A minibinder against a thermonuclease family protein from Litorivicinus lipolyticus

The starting design was a 63-residue, three-helix binder that laid its first helix across a helix of the target, a Litorivicinus lipolyticus thermonuclease family protein (possibly just one domain).

Target: MKKALKNTLIIGGFAVFVALDRSGLLDQASAPGSAIERELSGTVRVIDGDSLALGATQIRLYGIDAPEGRQRCRDPQGREYACGDDARDYLRALIGTQAIQCVEHDRDAYQRRVSVCSAGGQDLNWLMVESGHAVAYTRFTDRYQRAEDIARANSAGLWRGTFERPERWRANNPR

Starting design: SIEPVVERALIAVIVEIRRRRRSGRSDDNAELIELAFRLLRILKRLGNPNYKYLKEEVEEVVQ

The two are predicted to dock like this:
């Protein structure tokens, strides 16, 4: 009884607490140049841990990489779990019914807006990495490396156990 | 401020309860559920803007 609660709470809740205490980066959400200038409100649909839709607008979270929906990860006991579902659930709960505000940094080959998004003044991209529900995608930016370092140090989310980085998992599990 | 920390802790608890349900584990979730309600009460007192949504999430996972 205490064992399961202790393991879950120490890793998850403790990681979130420590990360917030060390976070000087919550105020770094601005980007020059090509930006989505307006607050996007209305029905936000979370597709997975790094993708969402706002009406017809497809948004990919910049600089982070969440587990794929088919991807399995391992907990501290070596048991497999659906880590992609956890990531999606976490992002959905972070947003809740709040409006989101996105700044577009790029467009991908599928015309998704590759963006840094916030809800309630909190950087969603940062929080997904800091909670261990996504990894920093350092091929494109170093912006979230510190969030990942925090997640790793706190054994948060994915870092509680073992997992293949999503980019490598996709390479090993093509569609 | 303590409010974002409490909110994220509750989200982590909800995600863990769901993870256990998806894996078919009937482990005793009673401590996690108790913790979820305690965190909800704190968020209510703080006037957290996500409170109503998170309350519905907790109610869904405890049924």
């Amino acid at each position: 009884m205490k064992k399961a609660l202790k393991n879950t709470l120490i890793i998850g809740g403790f990681a979130v607490f420590v990360a917030l205490d060390r976070s000087g980066l919550l105020d770094q959400a601005s980007a020059p140049g090509s930006a989505i200038e307006r607050e996007l409100s209305g029905t936000v649909r979370v597709i997975d841990g790094d993708s969402l839709a706002l009406g017809a607008t497809q948004i990919r979270l910049y600089g982070i990489d969440a587990p794929e929906g088919r991807q399995r990860c391992r907990d501290p006991q070596g048991r497999e779990y659906a880590c992609g579902d956890d990531a999606r659930d976490y992002l959905r709960a972070l947003i809740g019914t709040q409006a989101i505000q996105c700044v577009e940094h790029d467009r991908d080959a599928y015309q998704r807006r590759v963006s840094v998004c916030s809800a309630g003044g909190q950087d969603l991209n940062w929080l997904m990495v800091e909670s261990g529900h996504a990894v920093a995608y350092t091929r494109f930016t170093d912006r979230y490396q510190r969030a990942e370092d925090i997640a790793r140090a706190n054994s948060a989310g994915l870092w509680r156990g073992t997992f293949e980085r999503p980019e490598r998992w996709r390479a090993n599990n093509p569609r | 401020s303590i409010e974002p920390v409490v909110e994220r802790a509750l989200i982590a608890v909800i995600v863990e309860i769901r993870r256990r349900r998806r894996s078919g584990r009937s482990d005793d979730n009673a401590e996690l559920i108790e913790l979820a309600f305690r965190l909800l009460r704190i968020l209510k007192r703080l006037g957290n803007p996500n409170y109503k949504y998170l309350k519905e999430e907790v109610e869904e996972v405890v049924q």

Binder Ile11 and Val15 packed around target Tyr90, and binder Arg22 formed salt bridges with target Asp85, Asp86 and Asp89. The binder's third helix rested near target Ala93. All structures and binding effects here were computed, not measured.

The first design carried A12T, where the binder's alanine only grazed target Tyr90. It was expected to help greatly and became the parent sequence. Thr12 packed against target Phe14 and Val16, and the pose shifted, bringing binder Glu16 onto Phe14 too. The larger, branched side chain probably reached a hydrophobic surface that alanine could not.

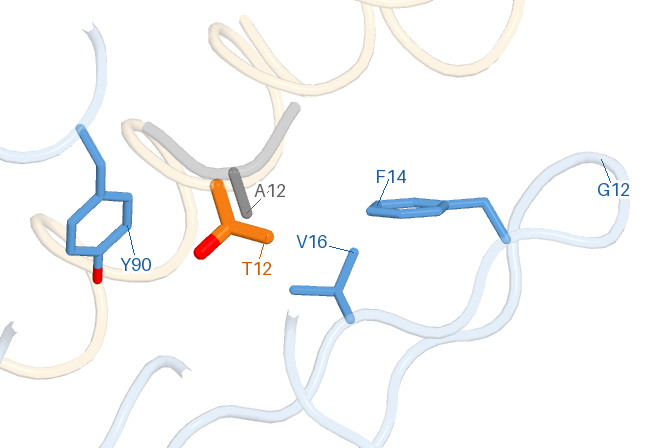
A12T with target Gly12, Phe14, Val16 and Tyr90; close-ups show the old side chain gray, the new one orange and the target blue. Dashes in these pictures mark polar contacts in a single prediction; the text counts only contacts that most of the models share.

N50Q lengthened a binder side chain that hydrogen-bonded to the backbone of target Ala93. This was expected to hurt badly. No reliable pose emerged, so the cause is uncertain, though the extra methylene may have misplaced the amide in this sequence.

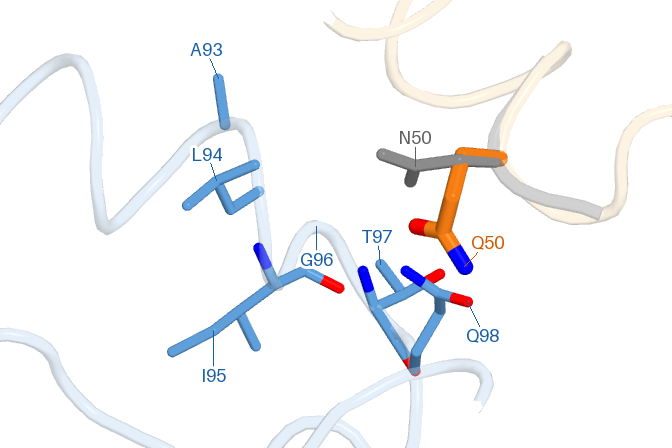
N50Q laid onto the parent's pose, with target residues Ala93 through Gln98.

R20V and R22Y came together. Binder Arg20 brushed target Gly12 and Phe14, while Arg22 paired with the aspartate cluster. The pair was expected to hurt severely, and the binder had no dependable placement. Losing Arg22's charge is a plausible cause, but it was not tested separately.

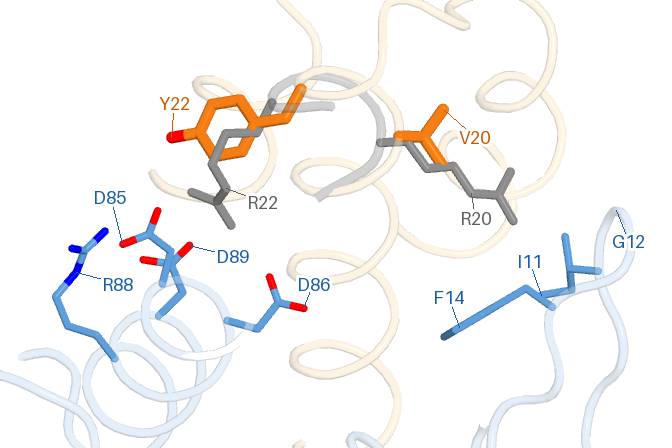
R22Y and R20V laid onto the parent's pose, near target Gly12, Phe14, Asp85, Asp86 and Asp89.

Y51V replaced a third-helix tyrosine with no steady target contact. It was expected to hurt greatly, leaving the pose unresolved. Contacts do not explain this; valine may have supported the binder's own fold less well.

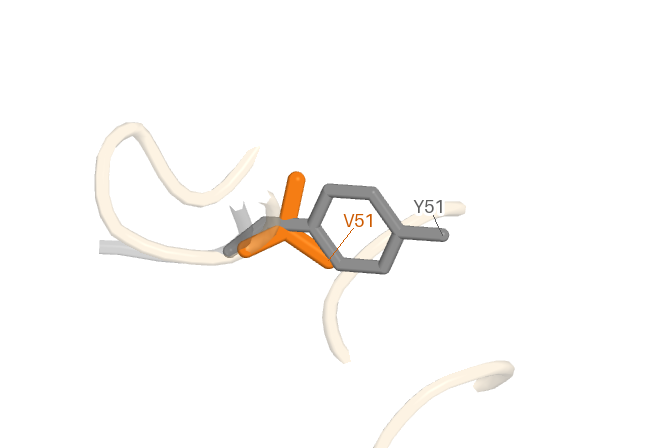
Y51V laid onto the parent's pose, with no target residue close enough to draw.

The next design combined E7H and E16M. Binder Glu7 lightly touched target Leu94, Gln98 and Gln122, and Glu16 packed on Phe14 and formed a salt bridge with Arg160. These edits were expected to hurt. In a shifted pose, His7 made only glancing contacts and Met16 no steady ones, suggesting that the lost salt bridge mattered.

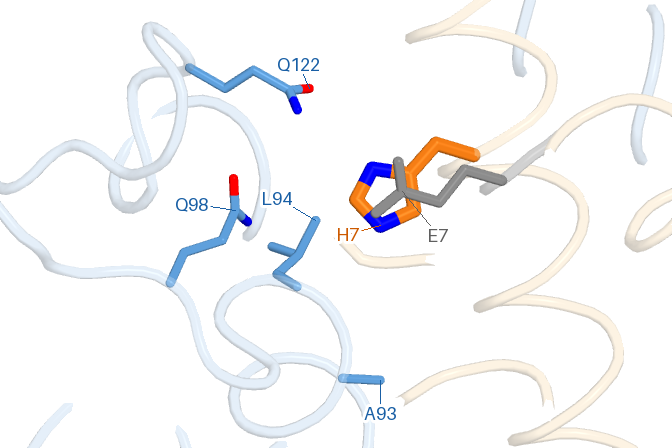
E7H with target Ala93, Leu94, Gln98 and Gln122.

I2V shortened a binder residue without lasting target contact, and V15L enlarged one packed against target Asp86, Asp89 and Tyr90. Together they were expected to hurt a great deal. No trustworthy pose was found, perhaps because leucine crowded a site that valine already filled.

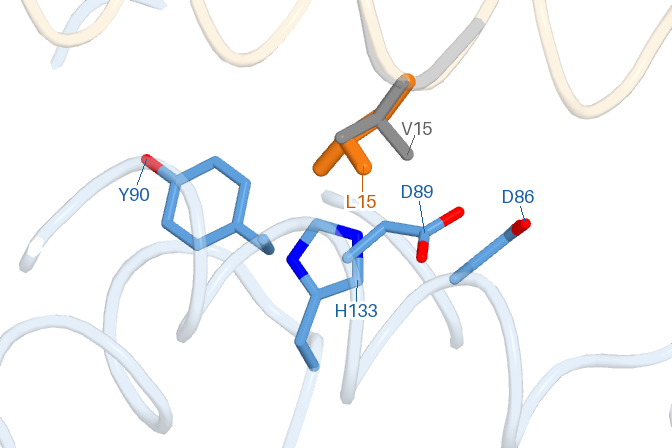
V15L laid onto the parent's pose, with target Asp86, Asp89, Tyr90 and His133.

A30G altered a second-helix position with no steady contact, while Y53F removed the hydroxyl from a binder ring lying on target Ala93 and Gly96. The design was expected to help and became the parent sequence. Phe53 kept those contacts and added target Arg92, which also gained a salt bridge from binder Glu57. The less polar ring may have settled better there, although Gly30, still without contacts, could have contributed.

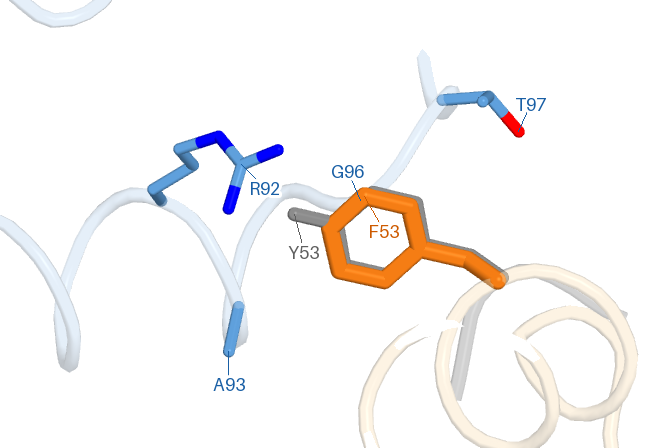
Y53F with target Arg92, Ala93, Gly96 and Thr97.

P4N, D28E and N29S followed. Binder Pro4 just reached target Gln122, and the other two had no regular partners. The set was expected to help and was carried forward as the parent sequence. Asn4 packed on Gln122, Glu28 grazed target Arg79, and Ser29 remained unengaged. Binder Arg18 also gained a salt bridge to target Asp89. A better polar fit is plausible, but no single edit can be credited.

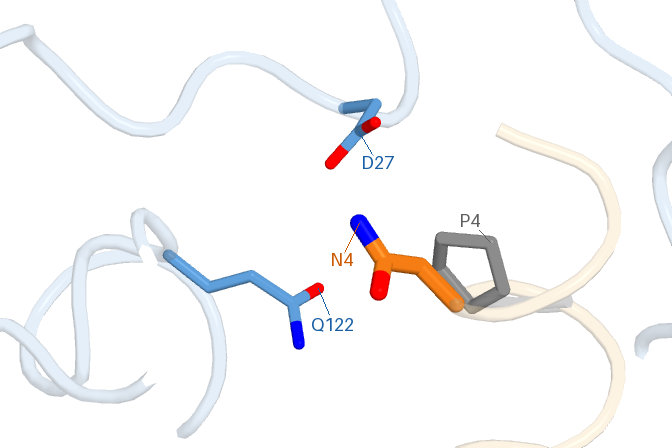
P4N with target Asp27 and Gln122.

Another design made N4S, R19K and S23F. Binder Asn4 lay on target Gln122, and Ser23 skimmed Glu80. Binder Arg19 packed on target Tyr81 and formed a salt bridge with Asp86. The combination was expected to hurt badly. The binder adopted a different pose in which none of the new residues held a contact. Lysine keeps the charge but lacks arginine's flat guanidinium group, which may have mattered.

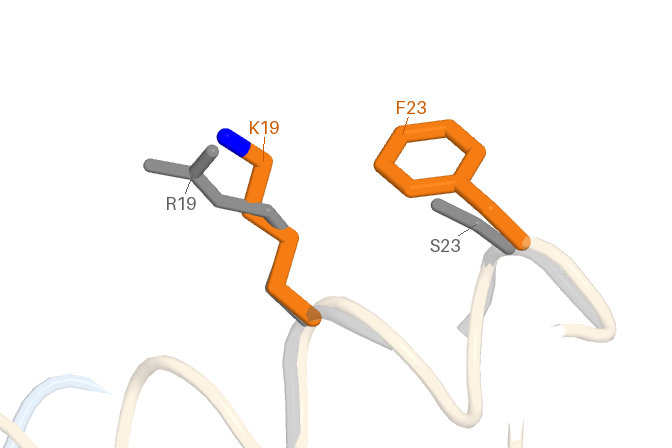
R19K and S23F, with the parent laid onto the new pose and no target residue close enough to draw.

T12V, E16Y and R18E changed binder residues that respectively packed on target Phe14 and formed salt bridges with Arg160 and Asp89. They were expected to hurt greatly, and no pose was convincing. Both ion pairs became impossible, and Glu18 would probably repel Asp89, so this says little about valine at position 12.

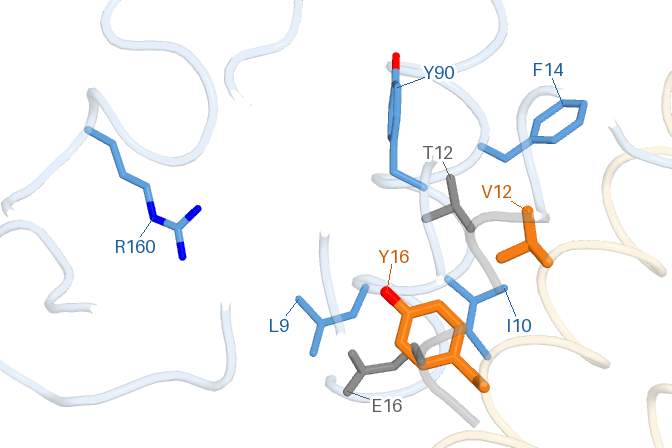
T12V and E16Y with target Leu9, Ile10, Phe14, Tyr90 and Arg160.

R8A, A9L and N50I were tried together. Binder Arg8 hydrogen-bonded to target Gln122 and packed on Leu127, Ala9 brushed Val16, and Asn50 bonded to the Ala93 backbone. This design was expected to hurt severely. Its placement was uncertain, possibly because neither alanine nor isoleucine can supply the side-chain hydrogen bonds removed.

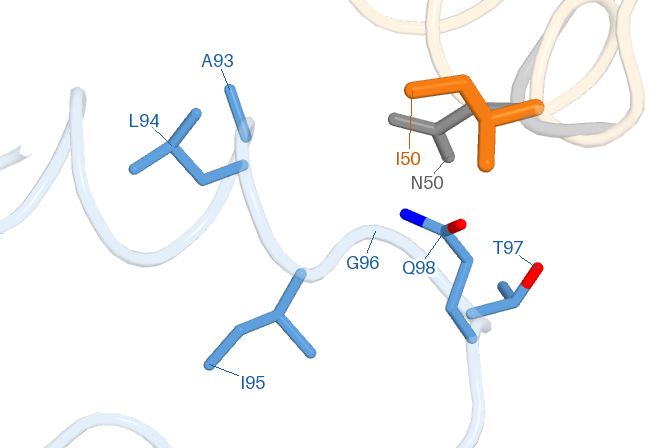
N50I laid onto the parent's pose, with target residues Ala93 through Gln98.

S26A removed a hydroxyl from a second-helix residue without steady target contact. It was expected to make little difference, and the parent sequence stayed. Ala26 found no partner either. The salt bridge from binder Arg18 to target Asp89 disappeared, suggesting that this pair was dispensable.

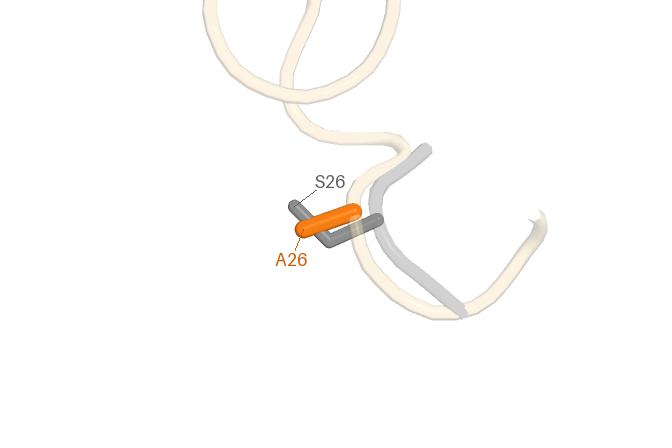
S26A, with no target residue close enough to draw.

Next came V5H, R20I and E31L. Binder Val5 packed on target Ala19, Glu31 lay against target Ile11, and Arg20 had no consistent partner. The edits were expected to hurt. None of the replacements held a target contact, so lost packing was a likely contributor. Even the more hydrophobic Leu31 did not retain target Ile11.

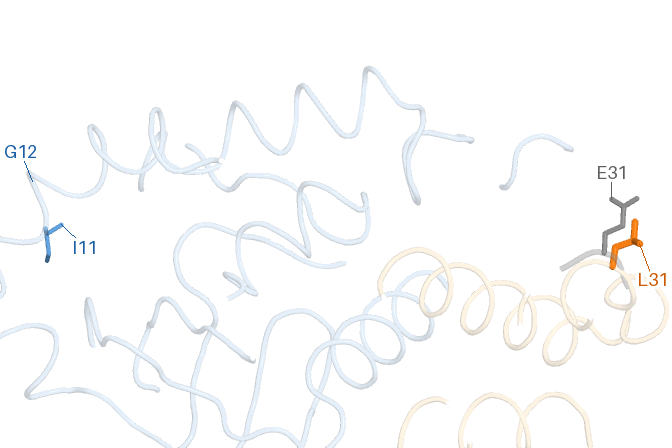
E31L with target Ile11 and Gly12.

L10V, at a binder position lacking steady contact, was paired with N50Q, again replacing the side chain bonded to the target's Ala93 backbone. The expected effect was about neutral, and neither edit was kept. Gln50 hydrogen-bonded to target Thr97 and the Ile95 backbone and packed on Gln98, while binder Val5 lost target Ala19. Given the earlier N50Q result, tolerance for glutamine apparently depended on the surrounding sequence.

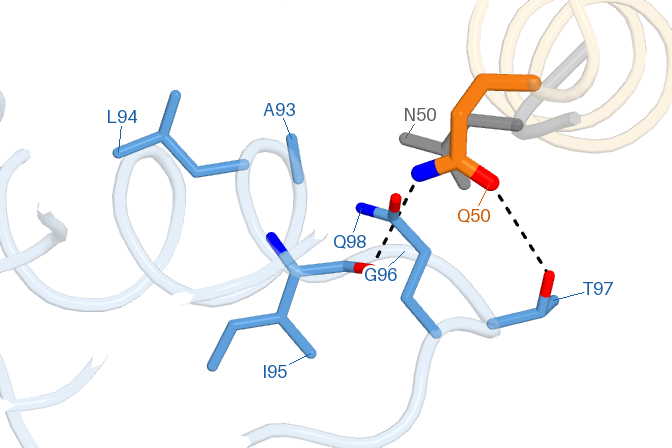
N50Q with target residues Ala93 through Gln98.

I11A, T12F and S23D formed another design. Binder Ile11 packed on target Tyr90, Ala93 and Leu94, Thr12 sat on Phe14, and Ser23 lightly touched Glu80. The trio was expected to hurt greatly and gave no reliable pose. Alanine could have left a gap, phenylalanine could have crowded its neighbors, and aspartate could have repelled Glu80.

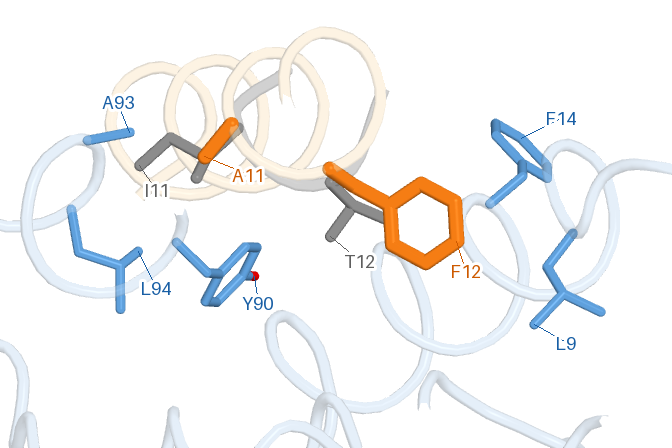
I11A and T12F with target Leu9, Phe14, Tyr90, Ala93 and Leu94.

R19K was also combined with L54R and E57S. Binder Arg19 engaged target Tyr81 and Asp86, Leu54 grazed Ala93, and Glu57 paired with Arg92. These edits were expected to hurt badly, and the pose was unresolved. Adding a positive charge while removing a negative one probably suited the Arg92 region poorly. Both designs containing Lys19 fared badly, though neither isolated it.

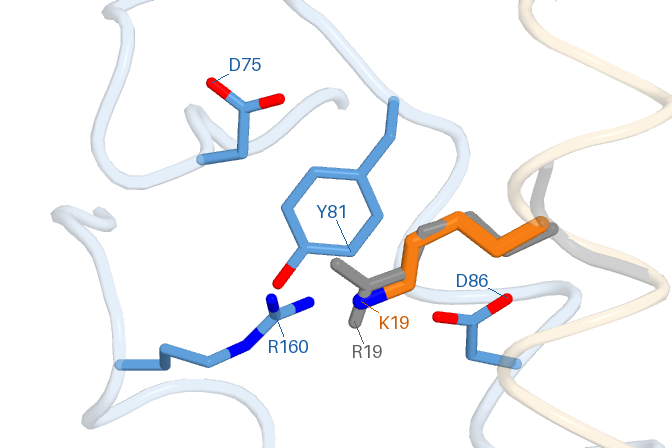
R19K laid onto the parent's pose, with target Asp75, Tyr81, Asp86 and Arg160.

The best design overall carried P4N, A12T, D28E, N29S, A30G and Y53F. It had a confidently modelled interface and was predicted to be far better than the start.

Final design: SIENVVERALITVIVEIRRRRRSGRSDESGELIELAFRLLRILKRLGNPNYKFLKEEVEEVVQ

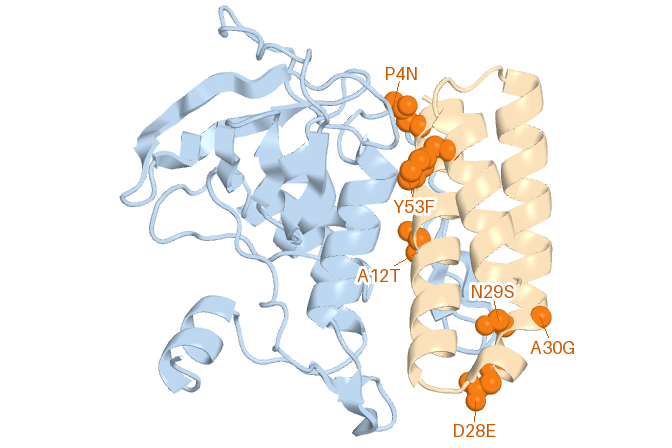
The final complex, with the target pale blue, the binder pale orange and side chains that differ from the start as orange spheres.

The predictions favor a first helix with closely fitted side chains: binder Ile11 and Val15 around target Tyr90, and Thr12 on target Phe14. Threonine there was the only gain traced to a single edit. They also favor complementary charges, with binder Arg19 and Arg22 at the target's aspartate cluster, Glu16 opposite target Arg160, and Glu57 opposite target Arg92. At the edges, the favored design had binder Asn4 and Arg8 at target Gln122, an amide at position 50 for backbone hydrogen bonding, and a ring at position 53 over target Ala93 and Gly96.

The predictions argue against resizing the central packing residues or removing those charges, though this evidence mostly came from combined edits. They also caution against treating noncontacting positions as free, since replacing binder Tyr51 with valine was enough to lose a reliable pose.